A tryptophan, its broad indole ring carried on a loop, is the most distinctive residue of this site on the Nocardioides epoxide hydrolase EphG. The binder set against it is a helical miniprotein of 83 residues. All structures and outcomes described here are computed predictions, and none comes from an experiment.

Target sequence: MTEPLAVVRAFLQHLSADETDQAVALLAPDVVWRNTGLPTVRGEKVADALQMLTRRGVGVGVELHHAAADGSTVLTDRHDTLTFKAYGSRFHVDGTFEVRDGLITLWDDRYSWGAASVASVVGLLRLLRRTR

Starting binder: SAELFERLERLMAAAATVDPEDEEAMEAFMDDMESFIDDVENEEDESDEDDEEEEEIRARVALQFPGFFPKLLSYVFYKVLRQ

Predicted starting complex, target first:
């Protein structure tokens, strides 16, 4: 599985199936994981972070709307749902991946915590007003 | 249900202020969040009609709690970066 688009689809599919070891097998030794507003994680620490999230009971669901390759670059338009027990948060993600020799070298997820936070804060403020 | 709302407010405040580099504080926060989620799930079958609708809205807001995952991800990322 060396085609960039196929590699990224498989990676996301493994993550959403809770197949963390198989997802990690698609990461390059020098992988870079970027997330908007969070520290960048590199190399073997990416696998460590994914495995720690799984052990702590964090799951992810992926709704892949579009994916397209431009050479070794793959662009995705998706919604991810992060879960912890019954609690879940669904948000839009624009992802950029680089693939080299069938392995992901860049995993750059971009999303807006601000927009999701604003909507949730507005809803909470409405509930708070009702309890006065 | 007023008790659940007060707990949600405390969890929201904790999420905003907890230091993701403080393992003891983060693990306590995670345990509190887990307990709250369990209690919300157990309370969704109790009824007082006005309070029930309000509780359902509160429960859904709690299930969409906006600060939890960014803080949890920060905690995990800082923990692996320290290794």
């Amino acid at each position: 599985m060396t085609e960039p688009l196929a590699v990224v689809r498989a990676f996301l599919q493994h993550l959403s199936a809770d197949e963390t070891d198989q997802a990690v097998a698609l990461l390059a030794p020098d992988v870079v994981w970027r997330n908007t507003g969070l520290p960048t994680v590199r190399g073997e620490k990416v696998a460590d972070a994914l495995q720690m999230l799984t052990r702590r009971g964090v799951g992810v669901g992926v709704e892949l709307h579009h994916a397209a390759a431009d050479g070794s670059t793959v662009l995705t338009d998706r919604h991810d749902t992060l879960t912890f027990k019954a609690y879940g948060s669904r948000f839009h993600v624009d992802g950029t991946f680089e693939v080299r020799d069938g392995l992901i070298t860049l995993w750059d997820d971009r999303y807006s915590w601000g927009a999701a936070s604003v909507a949730s804060v507005v809803g909470l403020l409405r509930l708070l007003r009702r309890t006065r | 249900s007023a008790e659940l709302f007060e707990r949600l407010e405390r969890l929201m405040a904790a999420a905003a202020t907890v230091d993701p580099e403080d393992e003891e504080a983060m693990e306590a926060f995670m345990d509190d969040m887990e307990s709250f989620i369990d209690d919300v799930e157990n309370e969704e079958d109790e009824s007082d009609e006005d309070d029930e609708e309000e509780e359902e809205i509160r429960a859904r807001v709690a299930l969409q709690f906006p600060g939890f995952f960014p803080k949890l991800l920060s905690y995990v990322f800082y923990k692996v970066l320290r290794q």

At the outset, the binder's second helix lies along target residues Phe84 to Tyr87 and forms salt bridges with the target's Arg56 and Lys85. Its third helix runs from that tryptophan, Trp113, past the target's Leu38 and Pro39 to Lys45. Each candidate is made from the best design so far, the incumbent, and compared with it.

E34G/L73F is predicted to bind more strongly than the starting design. Binder Leu73 touches the target's Leu38 and Leu53, and phenylalanine keeps both while reaching Trp33 and Leu82, plausibly filling this hydrophobic patch more completely. In the second helix, Gly34 gives up the glutamate's salt bridge to target Lys85. The gain belongs to the pair, which becomes the incumbent.

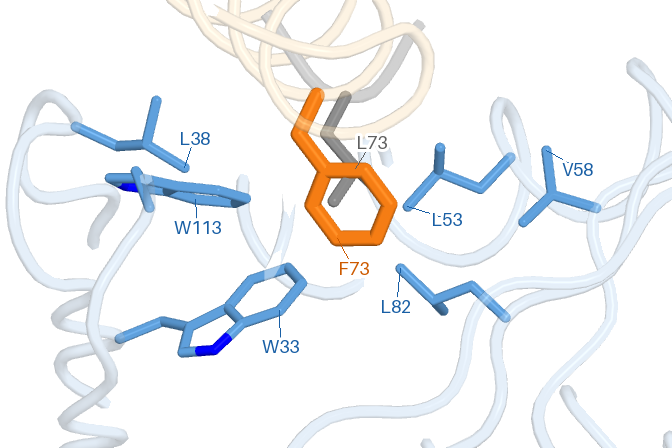
L73F among target Trp33, Leu38, Leu53 and Leu82, with the old side chain gray, the new one orange and target residues blue. The close-ups each come from a single predicted structure, whose polar contacts are dashed; only those that persist from model to model count as bonds in the text.

For M30I/R58L/P70K, the predicted verdict is an improved binder. Ile30 adds target Phe84 to the methionine's contact with Arg56, Leu58 meets target Leu128 where the arginine met Leu125, and Lys70 replaces proline against Trp113. The pose shifts, and binder Asp31 regains a salt bridge to target Arg56. Better nonpolar contact may help, as may removing a helix proline, but the contributions cannot be separated. All three mutations are carried forward.

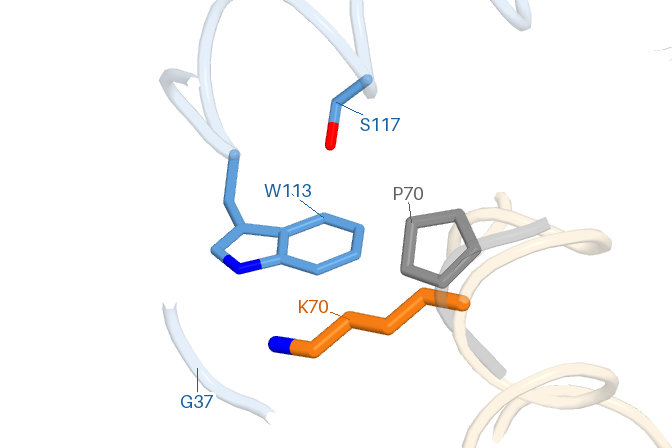
P70K beside target Gly37, Trp113 and Ser117.

The computed effect of G34P/F77N is highly unfavorable for binding. No reliable complex emerges, so there are no new contacts to inspect. Binder Phe77 had occupied a largely hydrophobic pocket formed by target Trp33, Asn35, Leu38, Pro39, Val41 and Ala49, which a small polar asparagine would probably fill poorly. Proline at 34 could also distort the second helix. The incumbent stays.

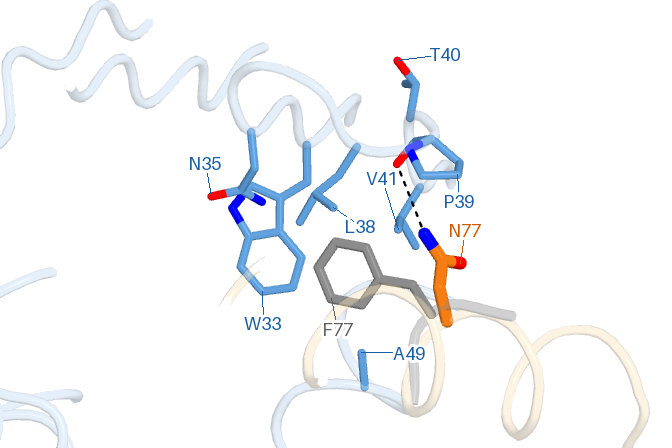
F77N with target Trp33, Asn35, Leu38, Pro39, Val41 and Ala49.

F77W/K79I/L81F gives a much worse binder in the prediction. Trp77 hydrogen-bonds to the backbone of target Pro39 but loses Ala49. Phe81 rests against target Lys45 without the leucine's backbone hydrogen bond or its Pro39 contact, while Ile79 still touches target Met52. The binder's Asp31 salt bridge also disappears. The larger rings may crowd this end of the site, and the candidate is set aside.

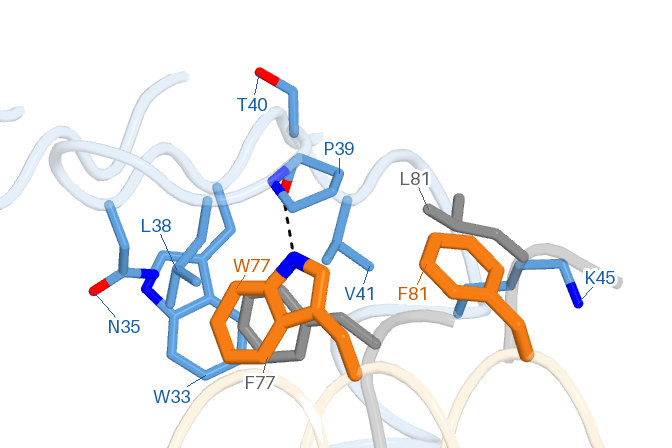
F77W and L81F near target Trp33, Pro39, Val41 and Lys45.

I37L/E54M is worth examining because it leaves predicted binding about where it was. Leu37 keeps target Phe84 and Tyr87 and trades Ala86 for Lys85. Met54 settles against target Leu125 and Leu128, where the glutamate only grazed Leu128. The added hydrophobic contact brings no evident benefit, and neither mutation is kept.

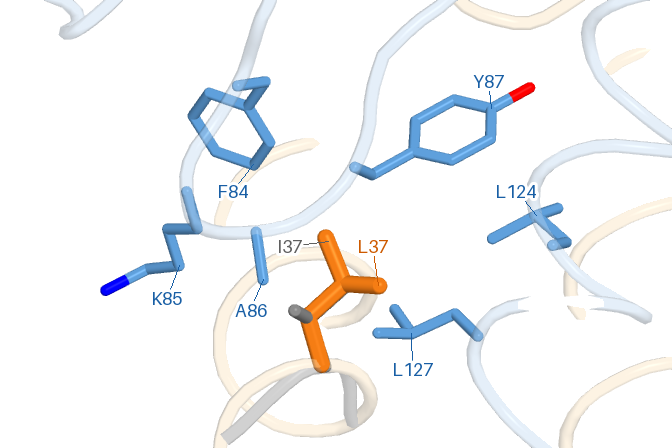
I37L beside target Phe84, Lys85, Ala86 and Tyr87.

Against the incumbent, E55N/K70V/V80D is predicted to be far weaker. The complex cannot be modelled with confidence. Previously, binder Glu55 paired with target Arg129, Lys70 lay against Trp113, and Val80 touched Asp48 and Ala49. An aspartate at 80 would put a negative charge beside the target's Asp48, a plausible source of repulsion, though the other mutations may contribute. The candidate is dropped.

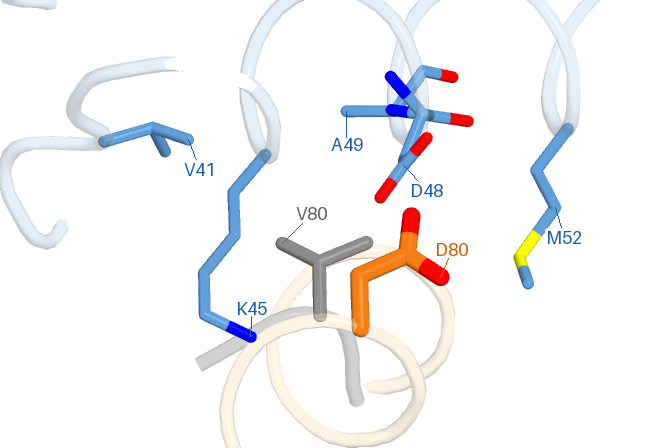
V80D near target Lys45, Asp48, Ala49 and Met52.

The modelled verdict on L63Y/F77L/L81I is an equivalent binder. Leu77 loses target Asn35 and Ala49 but holds Trp33, Leu38, Pro39 and Val41, suggesting that this pocket does not require a ring. Ile81 preserves the backbone hydrogen bond to target Lys45 and adds Val41. Neither residue at binder position 63 makes lasting contact with the target. The incumbent is unchanged.

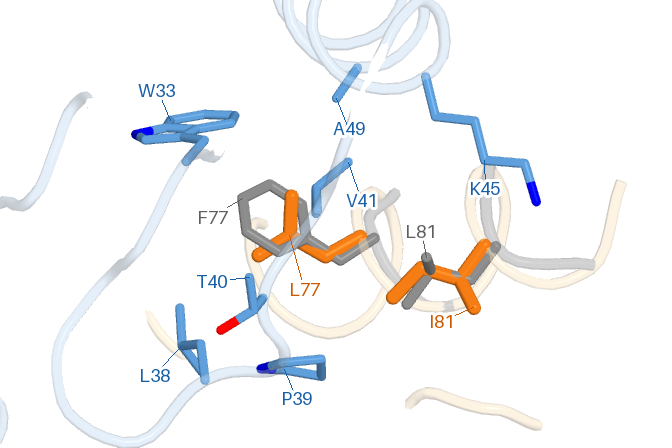
F77L and L81I near target Trp33, Leu38, Pro39, Val41 and Lys45.

The effect of D31Y/E55M on predicted binding is neutral. The binder gives up its salt bridges from Asp31 to target Arg56 and from Glu55 to target Arg129. Tyr31 finds no stable partner, while Met55 meets target Leu125 and the binder's first helix touches Leu124. Either these ion pairs are worth little or the new contacts offset their loss. The mutations are not retained.

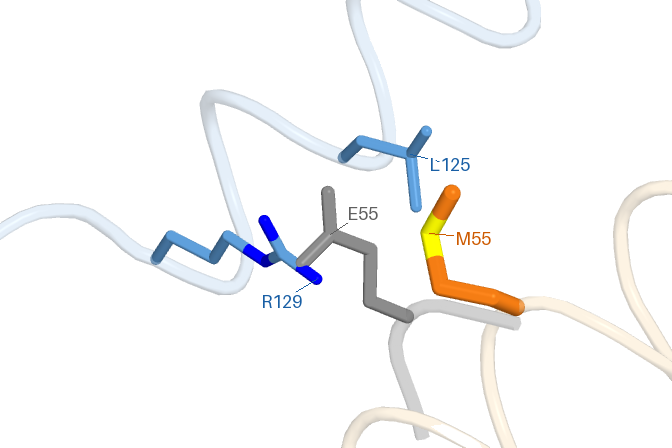
E55M near target Leu125 and Arg129, with the old binder superimposed on the new pose.

I37L/E55N brings no real change in computed binding. Leu37 again exchanges target Ala86 for Lys85, and Asn55 loses the salt bridge to Arg129 without finding a replacement. This makes E55N an unlikely sole cause of the earlier collapse with K70V and V80D. The incumbent remains.

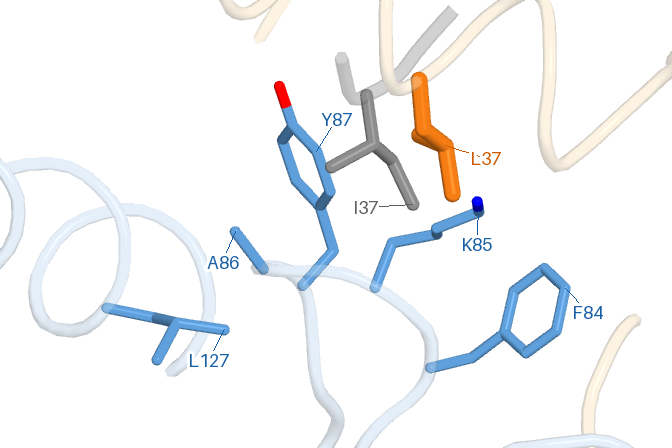
I37L alongside target Phe84 to Tyr87 and Leu127.

D51N/F69K deserves a look because it impairs predicted binding. Binder Phe69 spreads across target Leu82, Thr83, Phe84, Gly88 and Ser89. Lysine instead hydrogen-bonds to Ser89 and leans on Trp113, and the pose shifts. Position 51 has no persistent target contact in either form, so losing the ring's broad surface is the likelier explanation. The candidate is rejected.

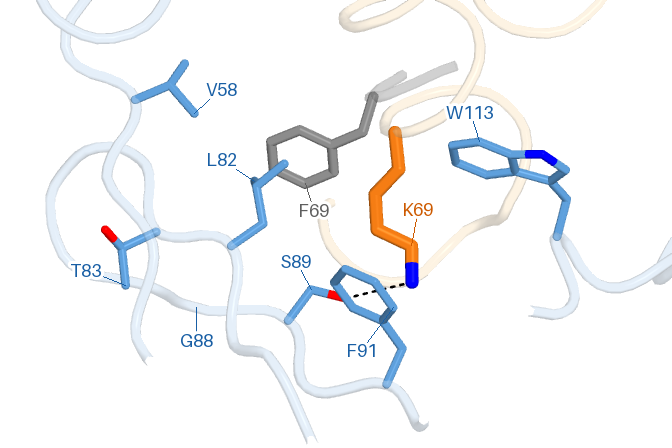
F69K near target Leu82, Thr83, Gly88, Ser89 and Trp113.

Compared with the incumbent, I37L/F65L is predicted to be far stronger. Binder Phe65 had no settled contact in the incumbent, whereas Leu65 fits against target Tyr87 and Gly88. Leu37 touches target Phe84, Lys85 and Tyr87, as in its earlier appearances. Binder Glu41 gains contact and a backbone hydrogen bond with Tyr87, and binder Pro66 reaches target Phe91.

The smaller residue at 65 may let both helices close around Tyr87. Because I37L appeared in two neutral candidates, the gain probably involves F65L, although it may need both mutations. The pair becomes the incumbent.

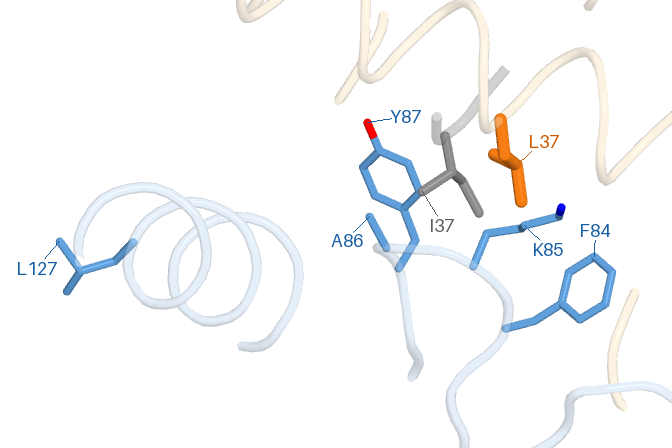
I37L against target Phe84, Lys85, Ala86 and Tyr87.

For F77M/L81N, the prediction returns an equivalent binder. Met77, like leucine before it, keeps target Trp33, Leu38, Pro39 and Val41 while losing Asn35 and Ala49. Asn81 exchanges the contact with target Pro39 for a hydrogen bond to the Thr40 backbone and preserves the backbone bond to Lys45. Position 81 thus appears to accept a polar side chain, but the incumbent stands.

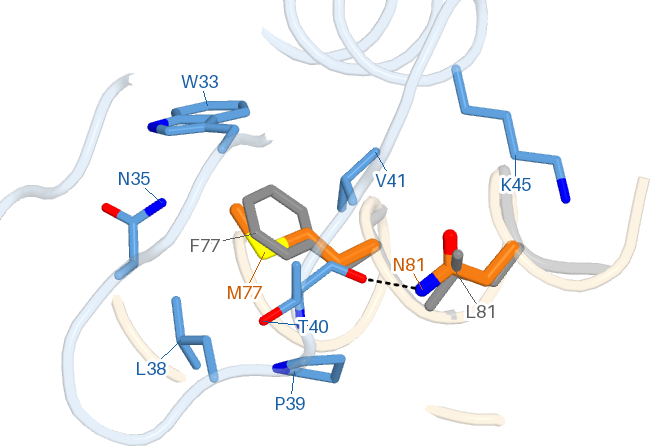
F77M and L81N near target Trp33, Leu38, Pro39, Thr40 and Lys45.

The predicted effect of I30L/D45E/L65Y is strongly unfavorable. Tyr65 leaves target Tyr87 and Gly88 and only brushes Ser117, and the contacts from binder Glu41 to Tyr87 and from Pro66 to Phe91 vanish. Leu30 loses target Phe84, while binder position 45 stays peripheral. With phenylalanine also poorly seated at 65 earlier, an aromatic ring may be too bulky there, though this candidate does not isolate it. It is discarded.

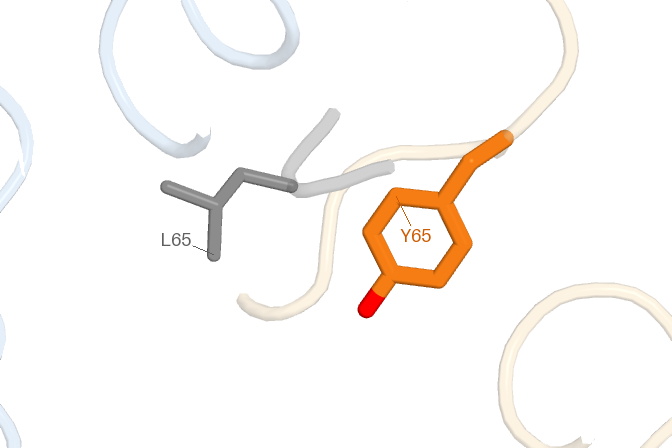
L65Y, with the old binder superimposed on the new pose and no target residue near enough to draw.

D38T/F68W yields a worse binder by computation. Thr38 cannot form the aspartate's salt bridge with target Lys85 and scarcely reaches it. Trp68 loses the phenylalanine's contact with target Phe84, as does binder Ile30, and the Asp31 salt bridge to target Arg56 goes too. Lost charge pairing, a poorly fitting indole or both could be responsible. The incumbent is kept.

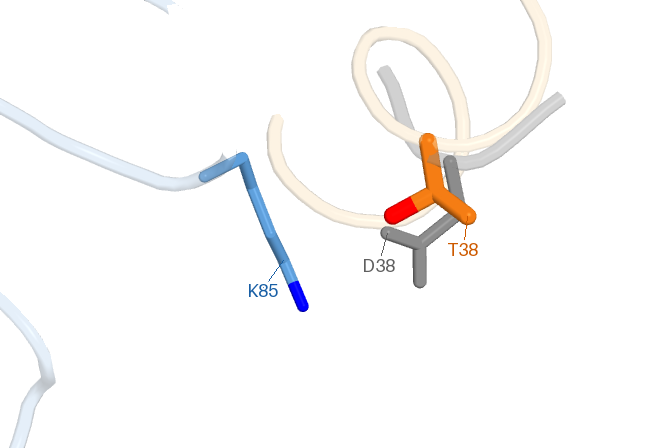
D38T beside target Lys85.

F69Y/F77D merits attention because it sharply impairs modelled binding. Tyr69 keeps most of the phenylalanine's contacts and adds hydrogen bonds to the target backbone at Leu82, Phe84 and Tyr87. Asp77, however, retains only target Pro39 from its pocket. A carboxylate probably suits that nonpolar surface badly, although the tyrosine may share the blame, since contacts with target Gly88 and Phe91 also slip away. Neither mutation is adopted.

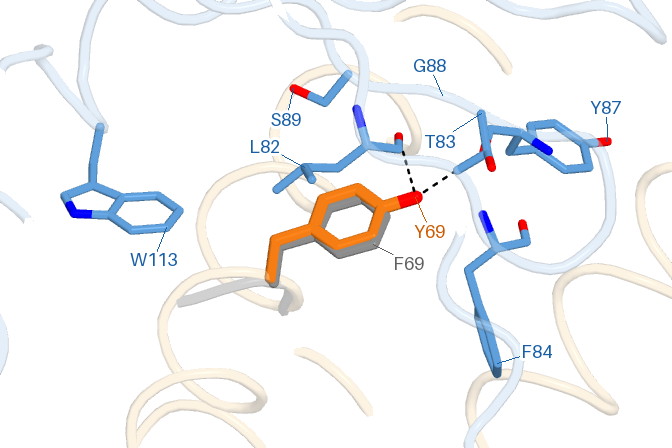
F69Y among target Leu82, Thr83, Phe84, Tyr87 and Ser89.

Relative to the incumbent, E41D/L81N is predicted to be equivalent. The shorter Asp41 no longer lies against target Ala86 and Tyr87, but it keeps the backbone hydrogen bond to Tyr87 and gains a salt bridge with Arg129. Asn81 again bonds to the backbone of target Thr40. The exchanges seem to balance, and the incumbent stays.

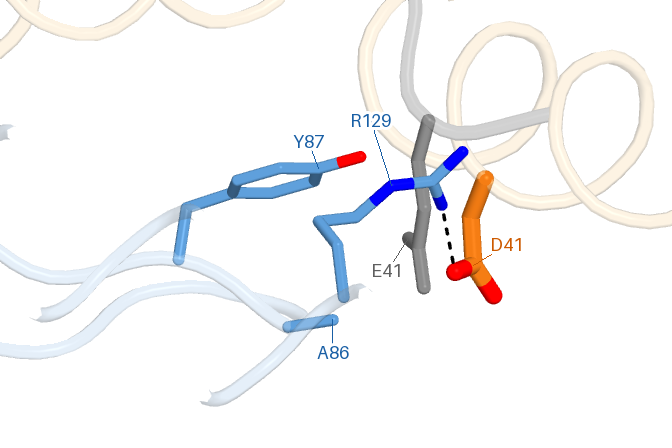
E41D near target Ala86, Tyr87 and Arg129.

The computed verdict for D45K/F77M/L81N is a comparable binder. Met77 and Asn81 repeat their earlier contacts. Binder Asp45 only skimmed target Arg129, and the lysine has no consistent partner. Since F77M/L81N was already neutral, reversing this charge appears to matter little. Nothing is carried forward.

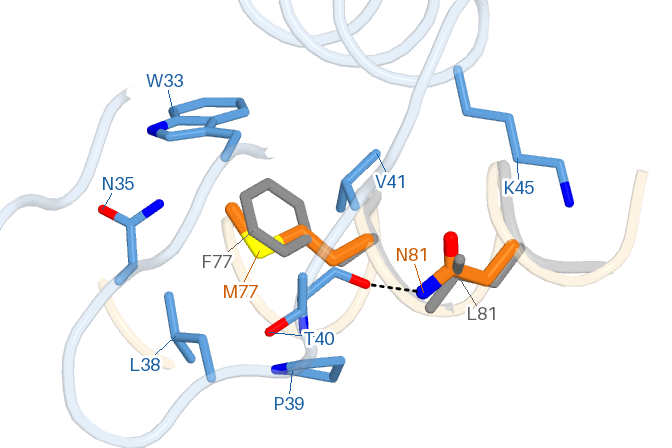
F77M and L81N with target Trp33, Pro39, Thr40, Val41 and Lys45.

The expected effect of V61I/F77M on binding is neutral. Neither valine nor isoleucine at binder position 61 holds a target contact. Met77 touches target Trp33, Pro39 and Val41, this time without Leu38, while binder Val80 gains Val41. A flexible hydrophobic chain again seems an adequate substitute for the ring, but the incumbent is not displaced.

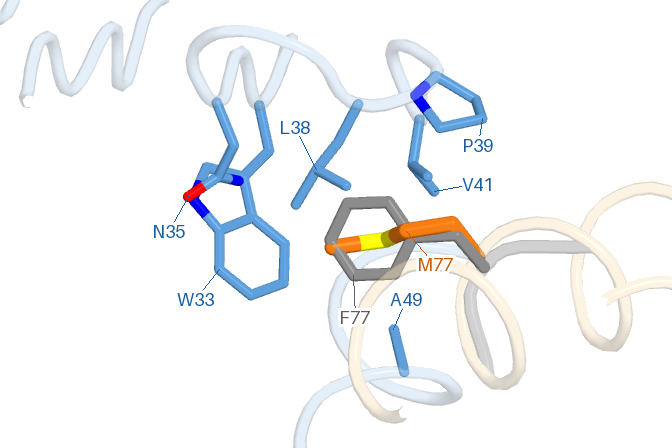
F77M among target Trp33, Leu38, Pro39 and Val41.

V61I/L81N produces no appreciable change in predicted binding. Ile61 just grazes target Tyr87, and Asn81 once more trades target Pro39 for the Thr40 backbone while keeping its bond to Lys45. Small losses elsewhere, including binder Val80's contact with target Met52, carry no apparent net cost. The incumbent is retained.

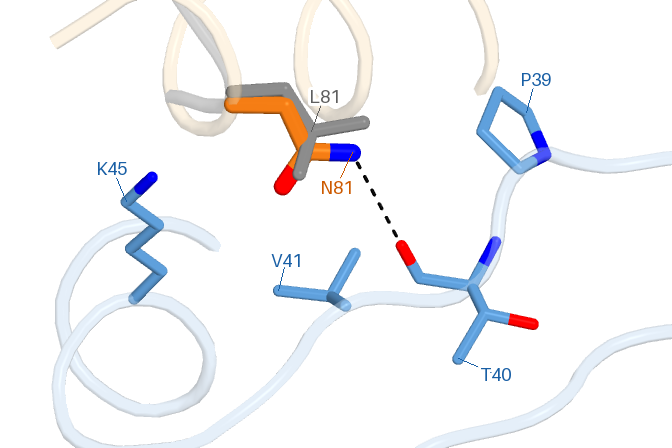
L81N near target Pro39, Thr40, Val41 and Lys45.

The best design overall combines E34G/L73F, M30I/R58L/P70K and I37L/F65L. It is predicted to bind far better than the starting design, and its interface is modelled with confidence.

Final binder: SAELFERLERLMAAAATVDPEDEEAMEAFIDDMGSFLDDVENEEDESDEDDEEEEEILARVALQLPGFFKKLFSYVFYKVLRQ

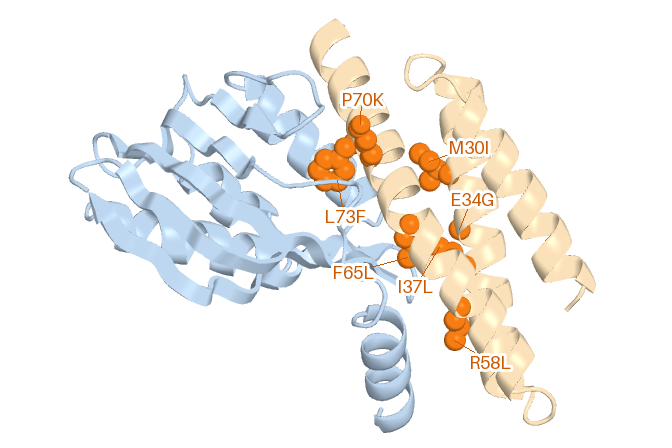
The final complex, with the target pale blue, the binder pale orange and side chains that differ from the start shown as orange spheres.

The predictions favor a binder whose third helix presents a hydrophobic face of well-matched side chains. Phe69 covers the target surface from Leu82 to Ser89, Phe73 reaches Leu38, Leu53, Leu82 and Trp113, and Val76 and Val80 meet Ala49 and Met52. Position 77 needs a hydrophobic residue for the target pocket around Trp33 and Pro39, with phenylalanine, leucine and methionine all serving. Position 81 accepts leucine, isoleucine or asparagine, each preserving the backbone bond to target Lys45.

Around the target's Phe84 and Tyr87, the favored arrangement is aliphatic Ile30, Leu37 and Leu65, supported by Phe68 and an acidic residue at 41. Binder Asp38 pairs with target Lys85, and Glu27 and Asp31 with Arg56, although the Asp31 bridge appears replaceable. Binder positions 45, 55, 61 and 63 tolerate the changes seen in neutral candidates.

The warnings all come from combined mutations, so each is an inference. The predictions discourage polar or charged residues at binder position 77, lysine at 69, an acid at 80 beside target Asp48, proline at 34, and the loss of Asp38. They also discourage aromatic rings at 65 and 81 and tryptophan at 68 or 77, where added bulk seems to disturb the fit.